Q: The target is the 26S proteasome regulatory subunit RPN12 from Microsporidia, possibly a single domain of it.

Target sequence: MNKQLSEVESLCLSEIKKGNTKAVEMYFGPYVSYNPSTKNSAFIKAYILLYYLSEGKKKMFYTTIETVTPTELEDSCIKLVIEVDMCVSIGAVERLRNTVERNSIKEFDRFLRSILENQMKIMESPENSNEYSPWIESQEDKKAIENAIFIGRNSSANF

Starting binder: SVRAILIMSFIFKNLVEDNDDVEKMEEIYDKFDDNLDEMEERMKKAGIKEDSPRFQILEFAKKEMKEAFEKYLKEQKEKEEN

A model of the two together, with the target as the first chain:
Amino acid sequence: MNKQLSEVESLCLSEIKKGNTKAVEMYFGPYVSYNPSTKNSAFIKAYILLYYLSEGKKKMFYTTIETVTPTELEDSCIKLVIEVDMCVSIGAVERLRNTVERNSIKEFDRFLRSILENQMKIMESPENSNEYSPWIESQEDKKAIENAIFIGRNSSANF
Amino acid sequence: SVRAILIMSFIFKNLVEDNDDVEKMEEIYDKFDDNLDEMEERMKKAGIKEDSPRFQILEFAKKEMKEAFEKYLKEQKEKEEN
Repeated sequence: MNKQLSEVESLCLSEIKKGNTKAVEMYFGPYVSYNPSTKNSAFIKAYILLYYLSEGKKKMFYTTIETVTPTELEDSCIKLVIEVDMCVSIGAVERLRNTVERNSIKEFDRFLRSILENQMKIMESPENSNEYSPWIESQEDKKAIENAIFIGRNSSANF
Repeated sequence: SVRAILIMSFIFKNLVEDNDDVEKMEEIYDKFDDNLDEMEERMKKAGIKEDSPRFQILEFAKKEMKEAFEKYLKEQKEKEEN
């Protein structure tokens, strides 16, 4: 095991426990540079991903999710991030509320509640598509997501 | 993009849990699989290597979707026979 990776990982975990998100973000840059895929990497990545969703930092979210490994996709923390991102993308506010209320990971609560609050505000105003949020995704990828959402809404009452 | 791949896969997995219309689900699976195939082709044309993490996640998502659909078909067939 890389000692430097282990050291930065410990710093990330320590600052997450303190709720010091800015410190986690500072250490996260060096952390992902090691291309980590450890027993803790999914949790740390999920923490930062939820933070970015809660702040509306779409570019950072898209960039960070690209660091997720196939192994990490099986982790419940990463699955939670994907479910939350989907709920936000399709406007499934009630499903999002249930997901937030079922959450057992204390370190995520602040971000999840903020995401839900932001989503409820969006329902009351024009769709807040931030043109300033540079899409890393191609227009074809965006179209594919929108098509999948359309299919989901017409095929399931739970969407 | 990784986000696009993951959202599509997740949407499909949720649809198989809520849909009792086998013929409709088959049409949906074909559409999702076609979309992932088109995404794969665009990645190849863009020069993205097949051993890259993004490509590996795409192949993982296609496998997961296929397995979920095959499980769905089995469960629906058993319900019809009972």

A: Every structure and every effect on binding described here is computed, not measured.

Q: What does Arg3→Thr do to the binder?

A: It is predicted to weaken binding. In the binder's first helix, Arg3 forms salt bridges with the target's Asp85 and Glu137, hydrogen-bonds to Ser89 and lies against Phe61 and Tyr62. The variant cannot be placed reliably, but short, uncharged threonine presumably cannot replace those links. The starting design remains the current lead.

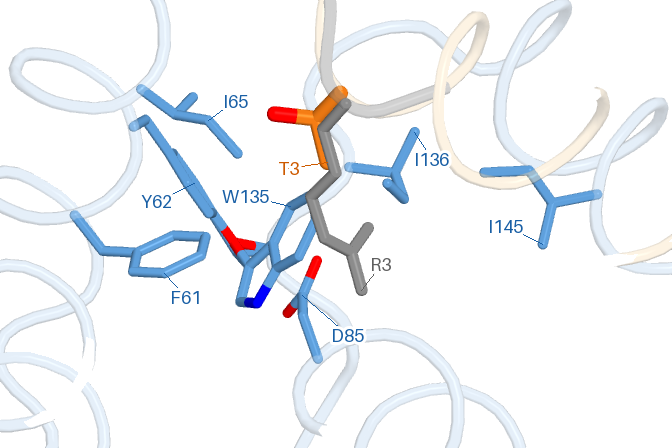
Arg3→Thr near the target's Phe61, Tyr62 and Asp85, with the old side chain gray, the new one orange and target residues blue. These views use one predicted model apiece and draw its polar contacts as dashes; the description keeps to bonds found in a majority of the models.

Q: What about Ile11→Lys + Arg54→Tyr?

A: Predicted affinity falls sharply, and the pair is dropped. Ile11, in the first helix, sits among the target's nonpolar Met86, Ala148 and Phe159, while Arg54, in the third, pairs with its Glu66. The variant's position on the target is uncertain. Burying a charge and losing a salt bridge could both be costly, but their effects cannot be separated.

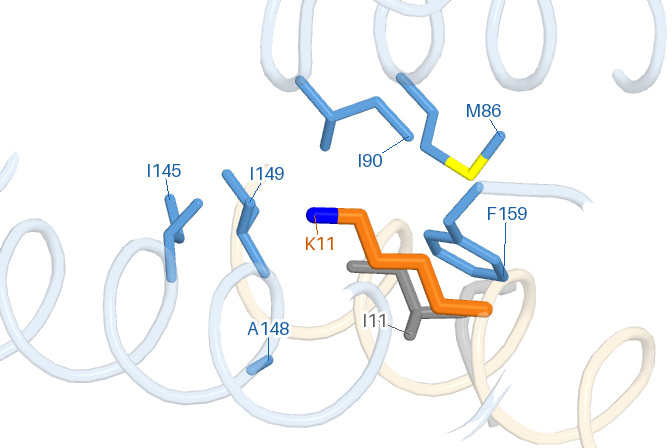
Ile11→Lys, laid onto the earlier design's pose, near the target's Met86, Ala148 and Phe159.

Q: And Phe10→Trp + Phe60→Trp?

A: Together they are predicted to stabilize the complex. Trp10 keeps phenylalanine's contacts with the target's Ile82, Glu83 and Met86, extends to Ile90, Arg95 and Phe159, and hydrogen-bonds to Glu83. In the third helix, Trp60 retains the target's Leu73, adds Pro70 and hydrogen-bonds to Glu74.

Tryptophan's broader ring and NH donor seem suited to nonpolar patches edged by acids, though neither mutation can be credited alone. The binder's Ile7 also gains contact with Met86, while its Glu64 comes close to the like-charged Glu74. This variant becomes the current lead.

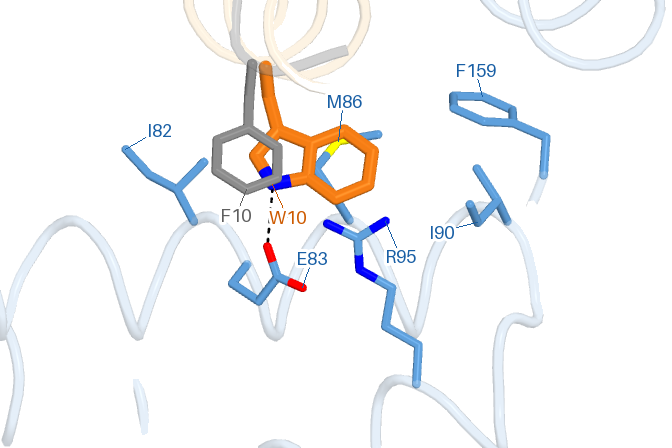
Phe10→Trp among the target's Ile82, Glu83, Met86, Ile90, Arg95 and Phe159.

Q: How does Ile11→Val fare?

A: Predicted binding is essentially unchanged. One carbon shorter, valine keeps the target's Ala148 and Phe159 but gives up Met86 and Ile149. Elsewhere, the binder's Leu15 meets the target's Ser156 and its Asn19 bonds to the Ser155 backbone, while its Ser1 loses a hydrogen bond to Glu137. A smaller nonpolar residue appears adequate, but the current lead keeps Ile11.

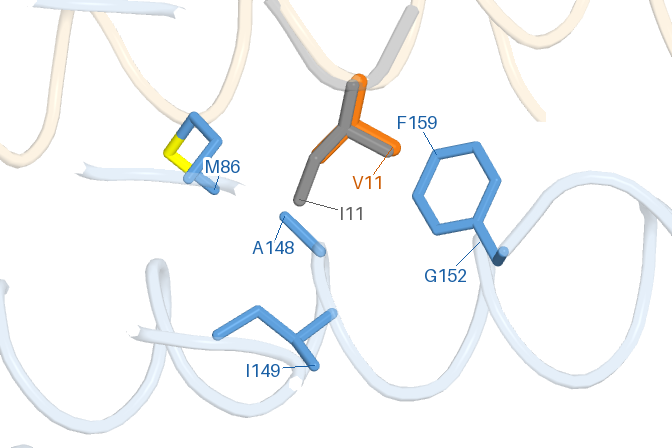
Ile11→Val beside the target's Met86, Ala148, Ile149 and Phe159.

Q: What happens with Ile7→Phe?

A: The modelled interaction gets much stronger. From the first helix, Ile7 touches the target's Met86 and Ile145. Phenylalanine holds both and also reaches Ser89, Ile90 and Ile149, probably filling a largely hydrophobic pocket that short, branched isoleucine leaves partly empty. Nearby, the binder's Met8 gains the target's Ala148 and its Ile11 loses Met86. Phe7 joins the current lead.

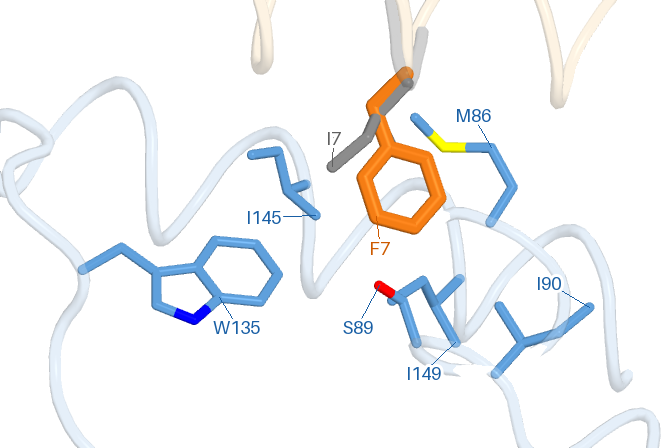
Ile7→Phe among the target's Met86, Ser89, Ile90, Ile145 and Ile149.

Q: What comes of Phe7→Met + Gln56→Lys?

A: Predicted affinity holds about steady. Met7 keeps the target's Met86 and Ile145 but lacks the ring's contacts with Ser89, Ile90 and Ile149. In the third helix, Gln56 rests on the target's Pro70, which lysine only grazes. The contacts do not explain why these losses cost so little. Long, flexible methionine may fit the pocket well enough, or Lys56 may compensate. Neither mutation is kept.

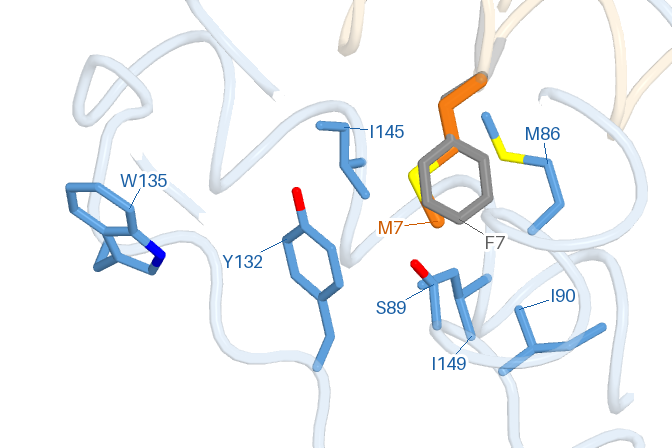
Phe7→Met with the target's Met86, Ser89, Ile90, Ile145 and Ile149.

Q: What is the effect of Ser1→Leu?

A: It is predicted to destabilize the complex. At the binder's N-terminus, Ser1 hydrogen-bonds to the target's Glu137 and, through its backbone, to Asp141. Leucine keeps the backbone bond and adds one to Glu66, but has no hydroxyl for Glu137.

The binder's Val2 and Leu6 also lose the target's Ile65, and its Met8 loses Ala148, although its Lys24 gains contacts with Asn154 and Ser155. A bulky nonpolar group among these acids may unsettle the first helix. Ser1 stays.

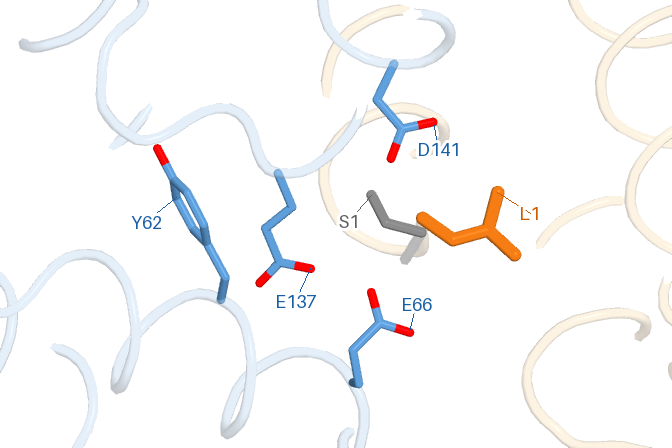
Ser1→Leu near the target's Tyr62, Glu66, Glu137 and Asp141.

Q: And Leu15→Trp?

A: Predicted binding is reduced, so Leu15 stays. Further along the first helix, leucine lies against the target's Gly152, Ser155 and Phe159. Tryptophan trades Phe159 for Ser156 and hydrogen-bonds to both the side chain and backbone of Ser155. The new bonds do not account for the decline; the ring may be too bulky for this spot.

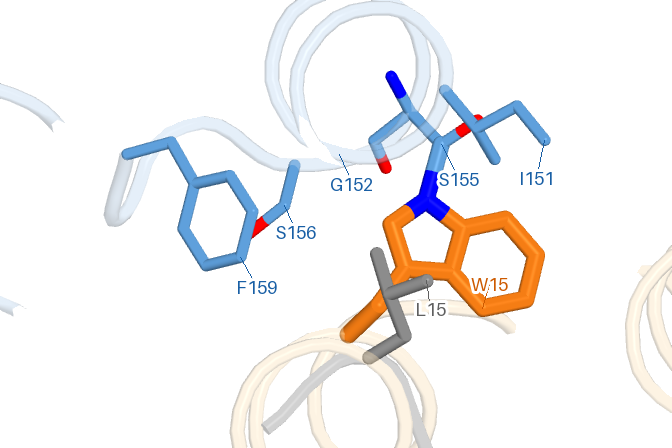
Leu15→Trp beside the target's Gly152, Ser155, Ser156 and Phe159.

Q: What does Ile11→Val do with Phe7 present?

A: The modelled interaction is about as strong as the current lead's. Valine keeps the target's Ala148 and Phe159 and loses Ile149, while the binder's Phe7 slips off Ile90 and its Met8 off Ala148. The remaining nonpolar packing apparently suffices, but Ile11 is retained.

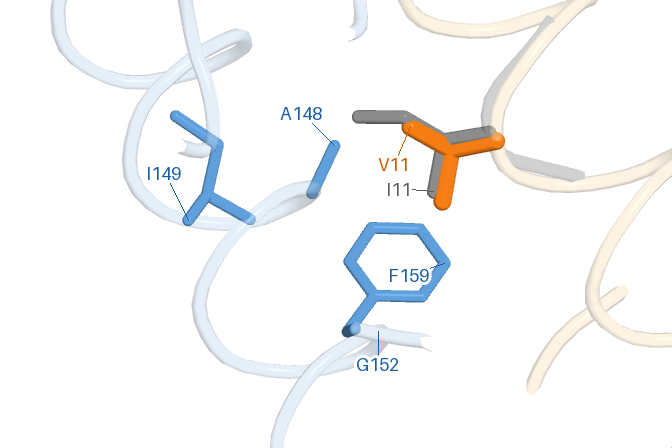
Ile11→Val near the target's Ala148, Ile149, Gly152 and Phe159.

Q: How about Lys24→Arg?

A: Predicted affinity hardly moves. Lys24, in the second helix, only brushes the target's Asn154 and Ser155, and arginine is just as loosely associated with Ile151 and Ser155. Exchanging positive side chains at the fringe probably matters little, and the current lead stands.

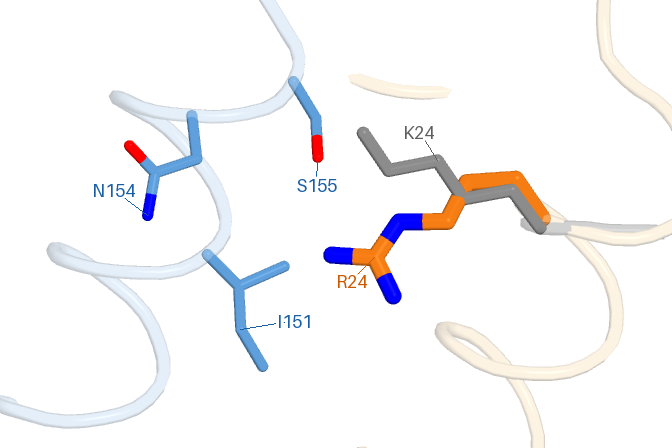
Lys24→Arg near the target's Ile151, Asn154 and Ser155.

Q: What follows from Pro53→Asn?

A: Predicted binding is improved. Pro53, in the third helix, has no lasting contact with the target. Asparagine hydrogen-bonds to the backbone of the target's Glu66 and Val68, and the binder's Ile57 gains packing on Thr69. Unlike proline, asparagine can donate hydrogen bonds, which likely suits the exposed backbone where the target's helix turns into a loop. Asn53 enters the current lead.

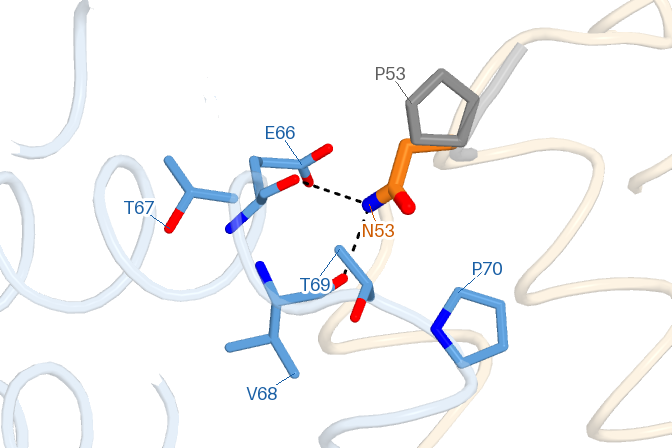
Pro53→Asn beside the target's Glu66, Thr67, Val68, Thr69 and Pro70.

Q: What about Leu15→Ala?

A: Predicted binding stays much the same. In the current lead, Leu15 packs only on the target's Gly152, and alanine merely skims Ser155. Taken with the tryptophan variant, this suggests that the position contributes little and tolerates trimming better than added bulk. Leucine remains.

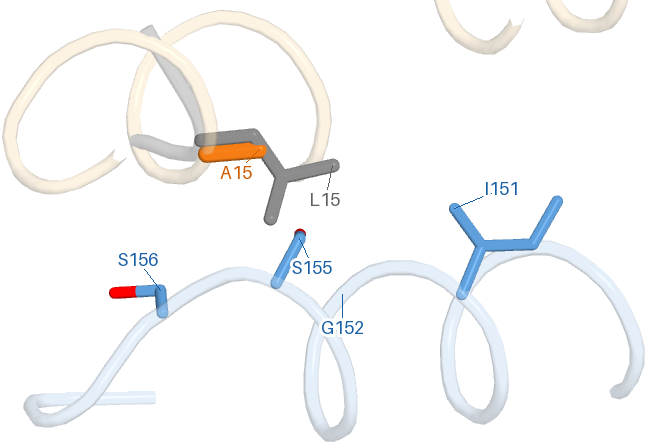
Leu15→Ala near the target's Ile151, Gly152, Ser155 and Ser156.

Q: And Asn14→Thr?

A: The modelled interaction is no stronger or weaker to speak of. Asn14, in the first helix, hydrogen-bonds to the target's Arg95 and touches Phe159, whereas threonine makes only glancing contact with Arg95. The lost bond may be worth little because water can replace it. The current lead keeps Asn14.

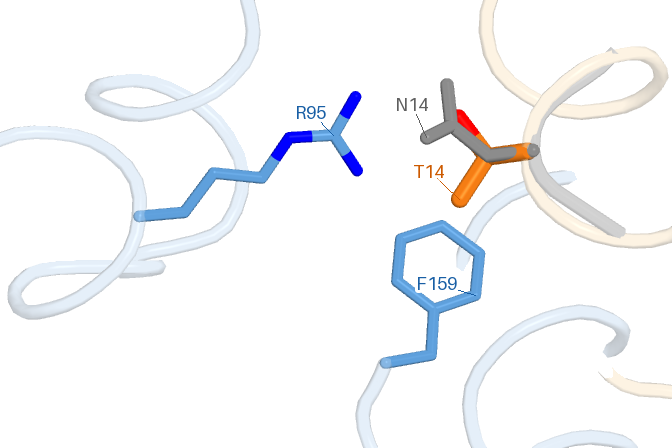
Asn14→Thr beside the target's Arg95 and Phe159.

Q: How does Ile11→Val fare with Asn53 in place?

A: Predicted affinity is again about level. Valine holds the target's Ala148 and Phe159 without Ile149. The binder's Phe7 loses Ile90, its Met8 loses Ala148 and its Trp10 loses Ile82, so these individual contacts appear dispensable. Ile11 stays.

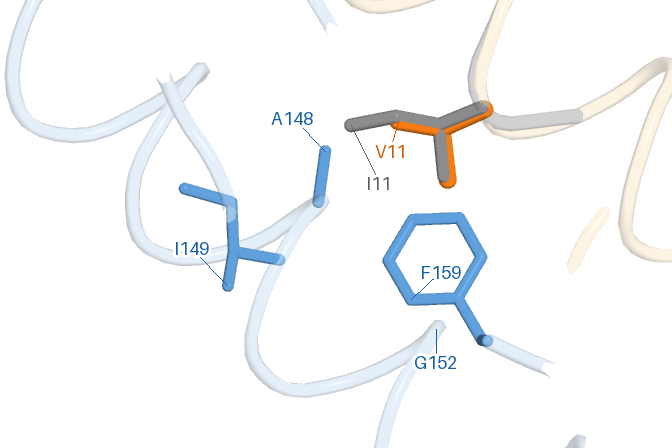
Ile11→Val with the target's Ala148, Ile149, Gly152 and Phe159.

Q: What does Asn35→Glu do?

A: It leaves predicted binding practically unchanged and is not carried forward. Asn35, in the second helix, sits at the margin of the target's Ala144 and Asn147. Glutamate packs on Ala144 but forms no salt bridge, which may be why it adds nothing.

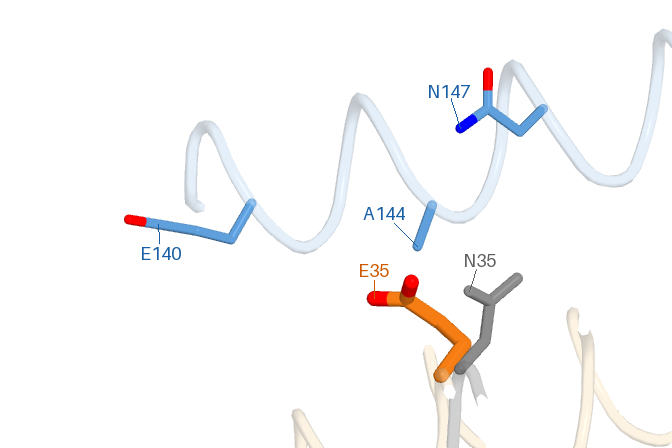
Asn35→Glu near the target's Glu140, Ala144 and Asn147.

Q: Which design comes out best overall?

A: The one carrying Ile7→Phe + Phe10→Trp + Pro53→Asn + Phe60→Trp. Its predicted binding is far stronger than the starting design's, and its interface is modelled with confidence.

Final binder: SVRAILFMSWIFKNLVEDNDDVEKMEEIYDKFDDNLDEMEERMKKAGIKEDSNRFQILEWAKKEMKEAFEKYLKEQKEKEEN

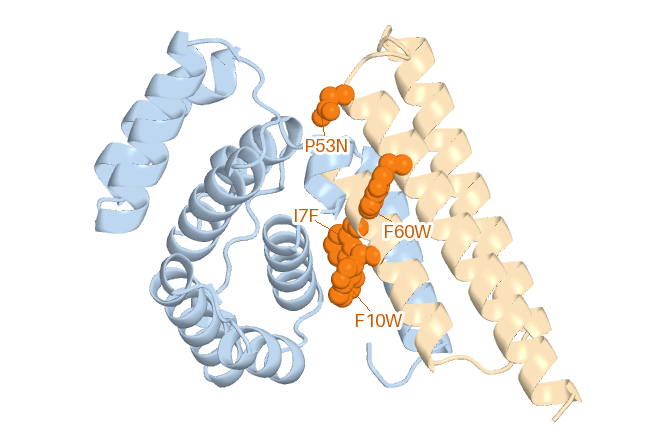
The whole final complex, with the target pale blue, the binder pale orange and the side chains that differ from the start as orange spheres.

Q: What does this target want from a binder?

A: The predictions favor a nonpolar face on the first helix, with polar anchors around it. Binder position 7 does well with phenylalanine in the pocket formed by the target's Met86, Ile90, Ile145 and Ile149, and methionine may also serve. Position 11 takes isoleucine or valine against Ala148 and Phe159. Tryptophans at 10 and 60 are favored as a pair, combining packing with hydrogen bonds to the target's Glu83 and Glu74.

Among the binder's polar residues, the predictions favor Arg3 facing the target's Asp85, a small polar residue like Ser1, and Asn53 bonding to the backbone of Glu66 and Val68. Binder positions 14, 24 and 35 accept the polar substitutions tried, and 15 accepts alanine.

The changes to avoid, all predicted to weaken binding, are threonine at 3, leucine at 1, tryptophan at 15, and the combination of lysine at 11 with tyrosine in place of the salt-bridging Arg54.